The target is a DUF2922 domain-containing protein from Periweissella, possibly a single domain of it: MLVKKLLLQFKNEKNTINTLVLKDVLEPIDPAKVQAAMNVIAQSNIFVDKNGKKKYVTPLAAKVVNTEDNSVFDLRQK

The starting binder is an antibody Fv: VH: EVQLQESGPSLVKPSQTLSLTCSVTGDSIGKSVNNWIRKFPGNKLEYMGYIAVINLDYYNPSLKSRISITRDTSKNQYYLQLNSVTTEDTATYYCARQEPDRLLKYWGQGTTLTVSS VL: DVLMTQTPLSLPVSLGDQASISCRSSQSLVGSDGNRYREWYLQKPGQSPKLLIYKLSNRASGVPDRFSGSGSGTDFTLKISRVEAEDLGVYYCFQFLSSPFTFGAGTKLELK

Structure prediction before any mutation:
């Protein structure tokens, strides 16, 4: 099954949610590998914003999102 | 022990794309934070960016439109690509590996790149 | 961006002198965990940079105890109690707390 985007949700140091978006994800998603990667990210201290707050502190969820654009009209030609 | 080695061209013409490789031995890059840093003539250091687990990347905003950092965990290598170079990109380029405490503990020897007509 | 202002830019010394290099950041570099993520690197001629001090005052492995780090949230100092010939080179402060990560301009420690 093809997967378009994988969203990894974390609680950040500001106690709100940061979402890490992986585009063009293919192949079946292995939940154990995803959680292992999120744990590695959460244990690292390098992922900070411009104010020095950690962006990925507590793993919360991982979900697949597929997005479609259905054109209503396009005025660039005819 | 972990060792890093930069490789790539020593001379590139303006407007071309610079491509460098960091080869790592002694440990996997799969779970590490893998960094690029450069030193300009005059000894100024600039942190360029990293690539980490699940290809999580970061680029210094000063370079964002021109820089790409990628990796190949099967070859234990990561790569720097810098587009549209100018003479201001003349520098010594280093790869460096992050330890968990935000330490740039392991550095490559550096590779000097000159951008000249 | 965090500006790292290093002083002096050039520090001529005689062997055996004490040396002091200062770094001031444009904002506090104390992490939410209380840690002070400030580092000092030395680049000797012909070599890659080497970590000397991390988390403000911790010496990296193999660094002699004549090197010490200290400071506050915005001001920090590297001291060398007795300069030896192997200490010559360019010293950089570095902040790794707030993105983008930034270095000071460097201090060249050189013989008079």
């Amino acid at each position: 099954m093809l997967v378009k985007k994988l969203l990894l949700q974390f609680k950040n140091e500001k106690n709100t949610i940061n979402t890490l978006v992986l585009k063009d994800v293919l192949e079946p998603i292995d939940p154990a590998k995803v959680q292992a990667a999120m744990n590695v990210i959460a244990q690292s201290n390098i992922f900070v914003d411009k104010n020095g707050k950690k962006k990925y502190v507590t793993p919360l969820a991982a979900k697949v999102v597929n997005t479609e654009d259905n054109s209503v009209f396009d005025l660039r030609q005819k | 022990e972990v060792q890093l080695q930069e490789s790539g061209p020593s001379l590139v013409k303006p407007s071309q794309t610079l491509s460098l490789t960091c080869s790592v031995t002694g440990d996997s890059i799969g779970k590490s934070v893998n960094n690029w840093i450069r030193k300009f003539p005059g000894n100024k250091l600039e942190y360029m960016g990293y690539i980490a687990v699940i290809n999580l990347d970061y680029y210094n905003p000063s370079l964002k439109s021109r820089i790409s950092i990628t990796r190949d965990t099967s070859k234990n290598q990561y790569y720097l690509q810098l587009n549209s170079v100018t003479t201001e990109d003349t520098a010594t380029y280093y790869c460096a590996r992050q330890e968990p405490d935000r330490l740039l503990k392991y550095w490559g020897q550096g590779t000097t790149l000159t951008v000249s007509s | 961006d965090v500006l790292m202002t290093q002083t002096p830019l050039s520090l001529p010394v005689s062997l055996g002198d004490q040396a002091s290099i200062s770094c001031r950041s444009s904002q506090s570099l104390v992490g939410s965990d209380g840690n002070r993520y400030r580092e000092w690197y030395l680049q000797k001629p012909g070599q890659s940079p080497k970590l000397l001090i991390y988390k403000l005052s911790n010496r990296a492995s193999g660094v002699p105890d004549r090197f010490s780090g200290s400071g506050s949230g915005t001001d920090f100092t590297l001291k060398i109690s007795r300069v030896e010939a192997e200490d010559l080179g360019v010293y950089y402060c570095f902040q790794f707390l707030s993105s983008p990560f930034t270095f000071g301009a460097g201090t060249k420690l050189e013989l008079k």

The site has a hydrophobic patch beside a polar, lysine-rich loop. VH Val53, Ile54 and Leu56 cover the patch around target Leu20, Leu22, Ala37, Val40 and Ile41. VH Val33 and Tyr50 join VL Phe96 and Phe101 around target Ile46, while VL Ser32 and Asp33 reach target Glu13 and Lys54. Numbering runs sequentially along each chain.

None of these binders has been made or tested, so all structures and binding effects are predictions. Each mutant is built on the running best and compared with it.

## Mutant 1: VH Arg102Val

VH Arg102, in CDR-H3, has no steady contact with the target. The predicted effect of valine is negative, and the starting design stays. The mutant has no reliable pose, and the contacts do not explain the loss.

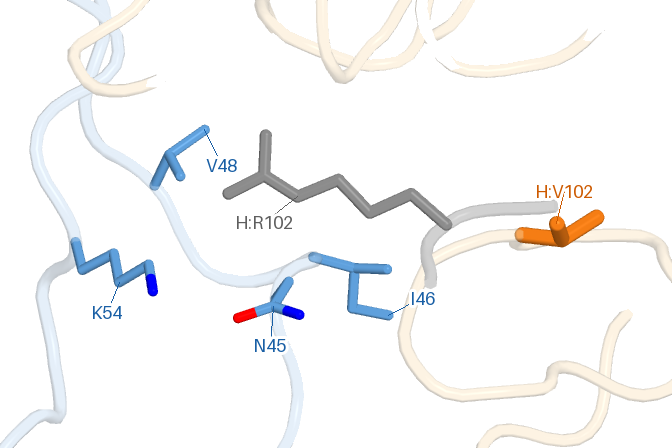
VH Arg102Val, with the old side chain in gray, the new one in orange, and target Asn45, Ile46, Val48 and Lys54 in blue. Throughout, dashed lines are the polar contacts of just the one model drawn; a bond that most other predictions lack is treated as absent in the text.

## Mutant 2: VL Gly34Ala

VL Gly34, in CDR-L1, also lacks a steady contact. The alanine mutant is predicted to bind better and becomes the running best.

Alanine only grazes target Asn51, but the pose shifts. VL Asp33 gains a salt bridge to target Lys53, while nearing the like-charged Glu13. VL Ser32 loses its hydrogen bond to that glutamate, and VH Tyr50 and VL Leu97 ease off target Phe47 and Gly52, respectively. Alanine restricts the backbone more than glycine, so it may favor a different seating of the loop.

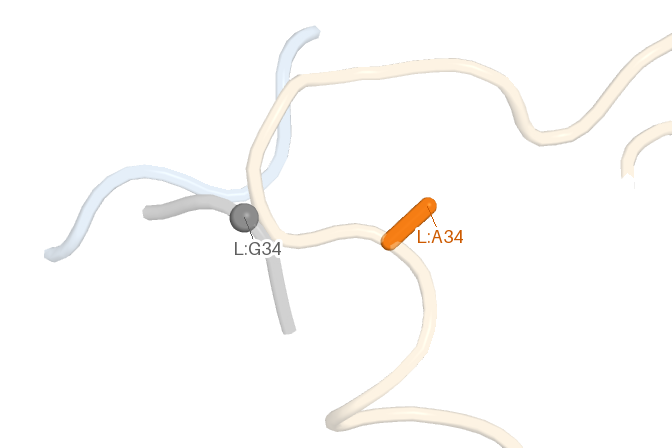
VL Gly34Ala, with the old binder laid onto the new pose and no target residue close enough to draw.

## Mutant 3: VH Gln98Thr

VH Gln98, in CDR-H3, lightly brushes target Ser44. With threonine, the Fv is predicted to bind far worse, and the change is dropped. No dependable pose emerges, and so light an original contact does not account for so large an effect.

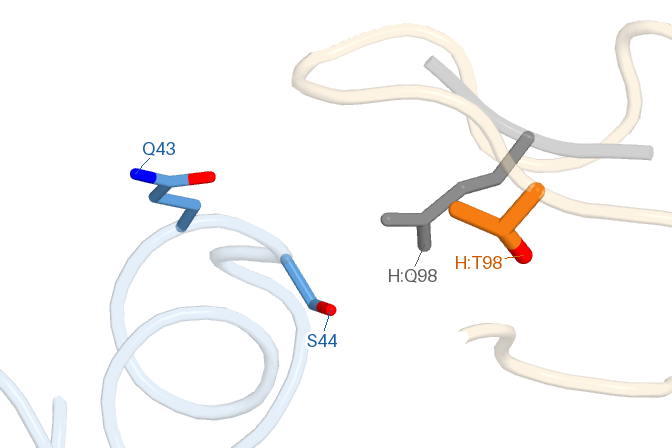
VH Gln98Thr beside target Gln43 and Ser44.

## Mutant 4: VL Ser32Trp

In the running best, VL Ser32 hydrogen-bonds to target Lys53. Tryptophan has a negative predicted effect. The complex cannot be modelled with confidence, but a bulky ring probably suits this polar spot less well than a small hydroxyl.

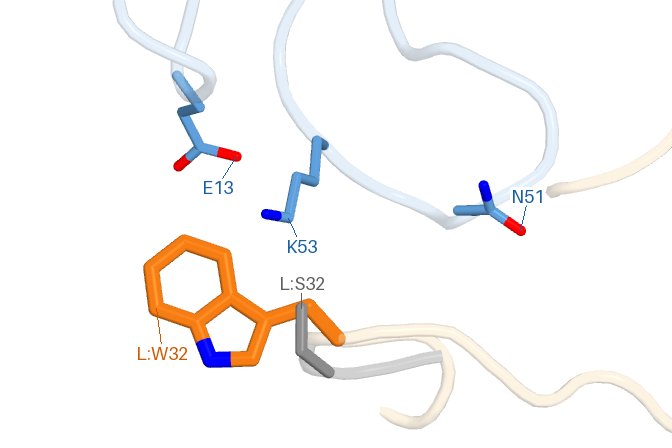
VL Ser32Trp with target Glu13, Asn51 and Lys53.

## Mutant 5: VL Arg36Gly

VL Arg36, in CDR-L1, forms a salt bridge with target Glu13 and lies near the positive Lys54. The glycine mutant is predicted to bind worse, and its placement is uncertain. Losing the bridge and loosening the loop likely cost more than relieving the repulsion gains.

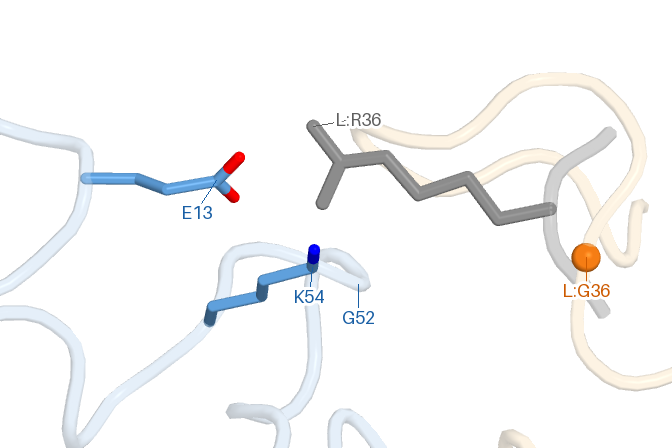
VL Arg36Gly with target Glu13, Gly52 and Lys54.

## Mutant 6: VL Phe101Val

VL Phe101, in CDR-L3, rests against target Ile46. Here the predicted effect is strongly negative, with no trustworthy pose. Valine is still hydrophobic, but is probably too short to replace the ring's share of the enclosure around that isoleucine.

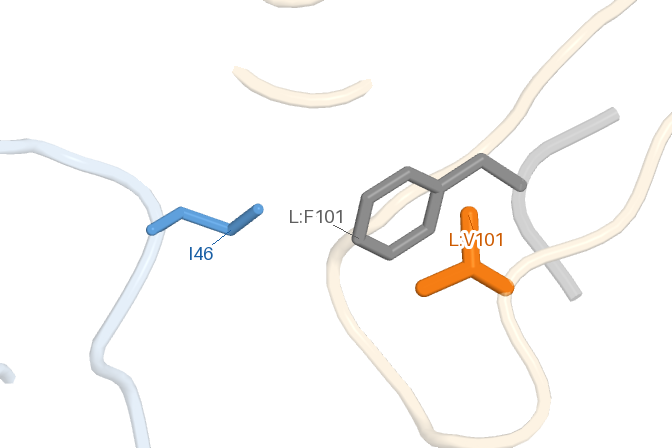
VL Phe101Val next to target Ile46.

## Mutant 7: VH Val33Thr

VH Val33 meets the same target Ile46 from CDR-H1. This mutant is predicted to bind much worse and cannot be placed reliably. Threonine has nearly valine's shape, with a hydroxyl replacing a methyl, so the likely cost is burying a polar group against a hydrocarbon side chain.

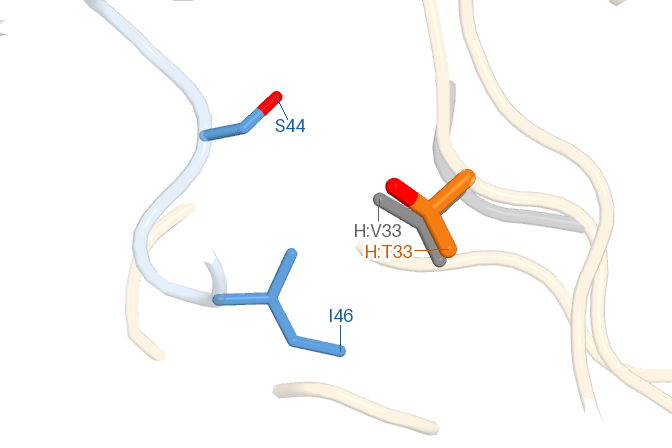
VH Val33Thr laid onto the earlier design's pose, with target Ser44 and Ile46.

## Mutant 8: VH Ile54Val

VH Ile54, in CDR-H2, lies against target Leu22 and Ile41. Predicted binding is about the same with valine, so isoleucine stays. The shorter residue keeps the Leu22 contact and loses Ile41, while VH Tyr50 regains target Phe47. These differences may offset each other.

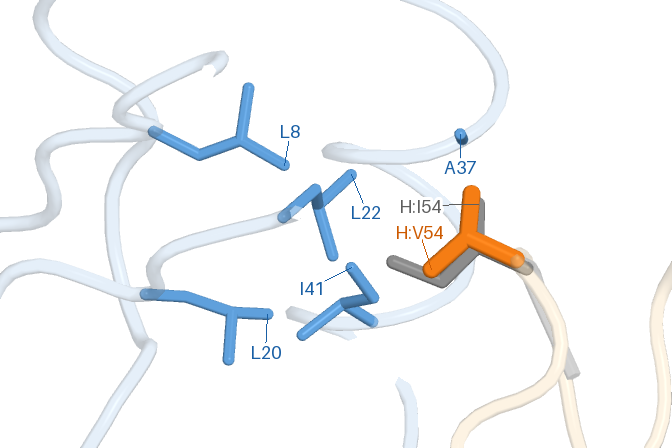
VH Ile54Val among target Leu8, Leu20, Leu22, Ala37 and Ile41.

## Mutant 9: VH Pro100Thr

VH Pro100, in CDR-H3, just reaches target Asn45. Replacing it has a negative predicted effect and leaves the pose unresolved. Proline's ring constrains the backbone, so its value may lie in shaping the loop.

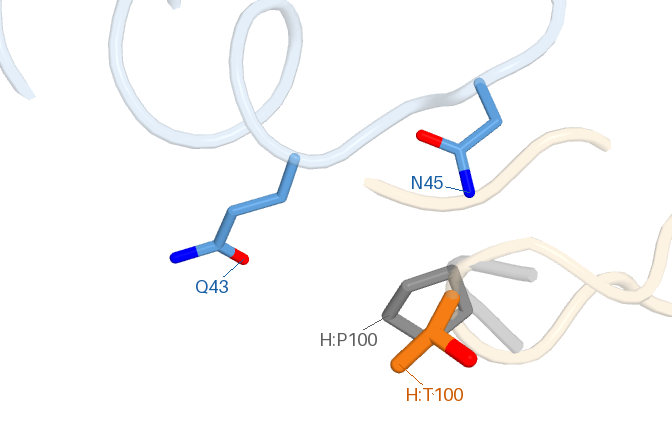
VH Pro100Thr laid onto the earlier design's pose, with target Gln43 and Asn45.

## Mutant 10: VH Gly30Ser and VH Gln98Thr

VH Gly30, in CDR-H1, skims target Val40, and VH Gln98 skims target Ser44. Together the changes have a roughly neutral predicted effect, and neither is kept.

Serine retains the faint Val40 contact, and threonine brushes target Asn45. Since Gln98Thr alone is strongly negative, serine appears to compensate, though the contacts do not show how.

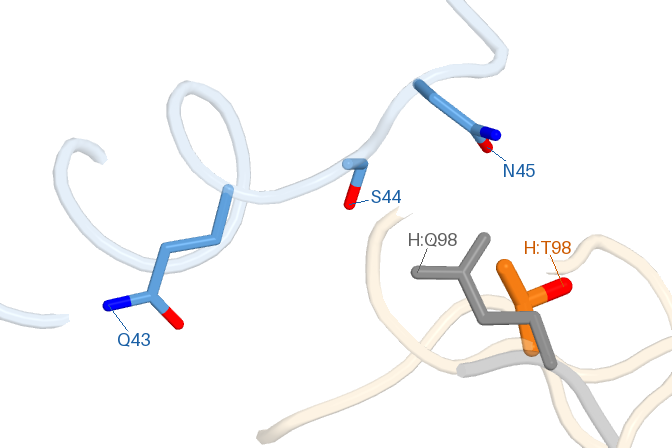
VH Gln98Thr in the double mutant, with target Gln43, Ser44 and Asn45.

## Mutant 11: VL Ser99Arg

VL Ser99, in CDR-L3, makes no consistent target contact. The predicted effect is positive, and arginine joins VL Ala34 in the running best. It makes only glancing contact with target Ile46. Its longer reach may help, but that contact is thin evidence for a mechanism.

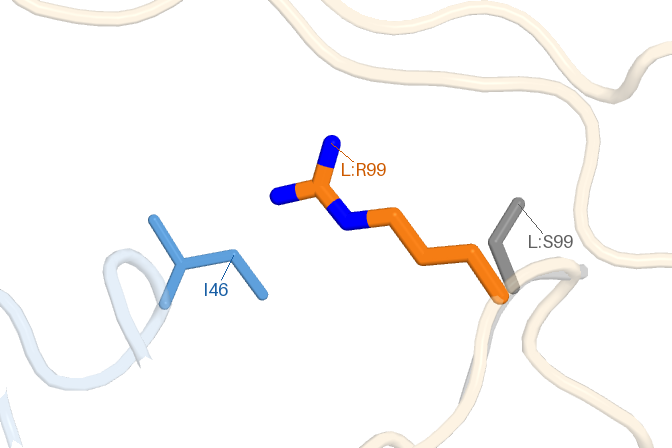
VL Ser99Arg with target Ile46.

## Mutant 12: VH Gly30Leu

VH Gly30 sits at the fringe of target Val40. Leucine leaves predicted binding essentially unchanged and is not carried forward. VH Gln98 gains packing and a hydrogen bond with target Ser44, but the leucine itself still only grazes Val40, suggesting that its extra surface goes largely unused.

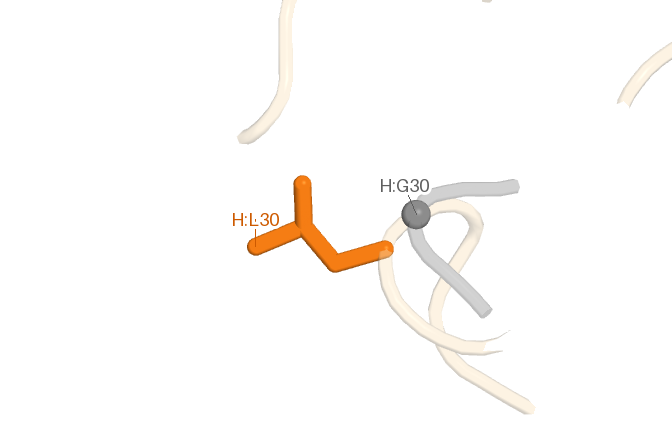
VH Gly30Leu, with no target residue near enough to draw.

## Mutant 13: VL Leu97Tyr

VL Leu97, in CDR-L3, lies loosely along the target loop from Val48 to Gly52. The tyrosine mutant is predicted to bind worse. Yet it hydrogen-bonds to the backbone of target Lys50 and presses against Lys50, Asn51 and Gly52. These added contacts do not explain the loss, which might reflect strain or the cost of displacing water.

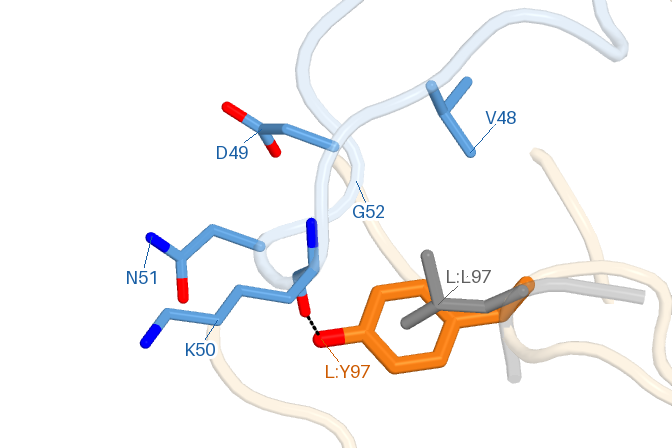
VL Leu97Tyr along target Val48, Asp49, Lys50, Asn51 and Gly52.

## Mutant 14: VL Asp33Glu

VL Asp33 sits against target Gly52 and Lys53, forming a salt bridge with the lysine while lying close to Glu13. With glutamate the Fv is predicted to bind better, and the change is kept.

The packing remains, and a backbone-to-backbone hydrogen bond forms with target Asn51. Both the salt bridge and the close approach to Glu13 disappear. The extra methylene may let the charge escape repulsion while the two backbones pair.

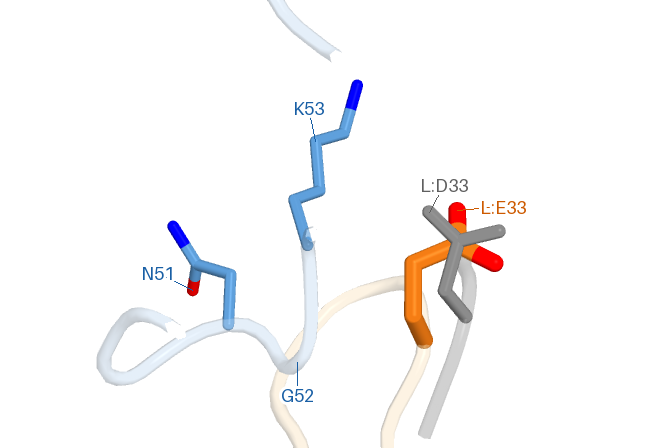
VL Asp33Glu with target Asn51, Gly52 and Lys53.

## Mutant 15: VH Ala52Leu and VH Ile54Leu

In CDR-H2 of the running best, VH Ala52 has no steady contact, and VH Ile54 leans on target Leu22. The pair has a positive predicted effect, and both changes are kept.

VH Leu52 reaches target Phe47, which VH Leu56 releases, and VH Leu54 spans target Leu22 and Ala37. VH Gln98 and Asp101 gain hydrogen bonds to the target's Ser44 backbone and Asn45, respectively, while VL Phe96 loses its packing against Asn45. Fuller coverage of the hydrophobic patch is a plausible reason, though neither change can be credited alone.

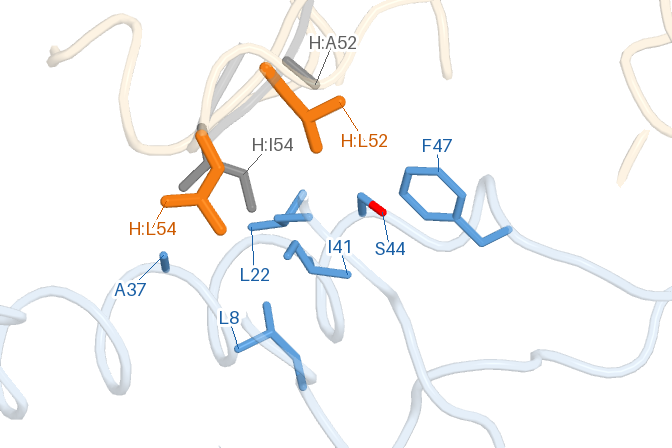
VH Ala52Leu and Ile54Leu with target Leu8, Leu22, Ala37, Ile41, Ser44 and Phe47.

## What the predictions favor

The best design overall is: VH: EVQLQESGPSLVKPSQTLSLTCSVTGDSIGKSVNNWIRKFPGNKLEYMGYILVLNLDYYNPSLKSRISITRDTSKNQYYLQLNSVTTEDTATYYCARQEPDRLLKYWGQGTTLTVSS VL: DVLMTQTPLSLPVSLGDQASISCRSSQSLVGSEANRYREWYLQKPGQSPKLLIYKLSNRASGVPDRFSGSGSGTDFTLKISRVEAEDLGVYYCFQFLSRPFTFGAGTKLELK

It carries VH Ala52Leu and Ile54Leu with VL Asp33Glu, Gly34Ala and Ser99Arg. It is predicted to bind far better than the start, with a confidently modelled interface.

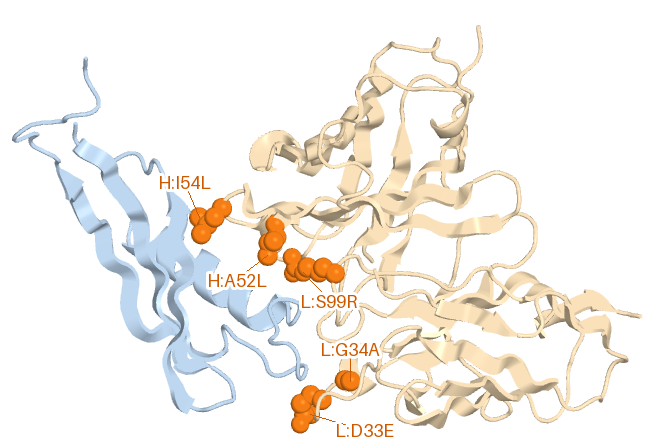
The final complex, with the target in pale blue, the binder in pale orange and the changed side chains as orange spheres.

On the hydrophobic patch, the predictions favor aliphatic side chains: VH Leu52, Val53, Leu54 and Leu56. Around target Ile46, they favor nonpolar VH Val33 and the large ring of VL Phe101, although that ring is not among the final model's main contacts.

Along the polar edge, they favor hydrogen bonds, often to the target's backbone. In the final model, VH Gln98 bonds to the backbone of target Ser44, VL Arg99 to that of Ile46, and VL Ser32 and Glu33 to that of Asn51. Alanine is preferred to glycine at VL 34, and VL Arg36 supplies a positive partner for target Glu13.

The predictions argue against polarity at VH 33, a smaller side chain at VL 101, aromatic bulk at VL 32 or 97, and stripping the side chain from VL 36. They also favor keeping VH Pro100 and Arg102, and caution in changing VH Gln98: even a residue with little or no target contact can be costly to replace.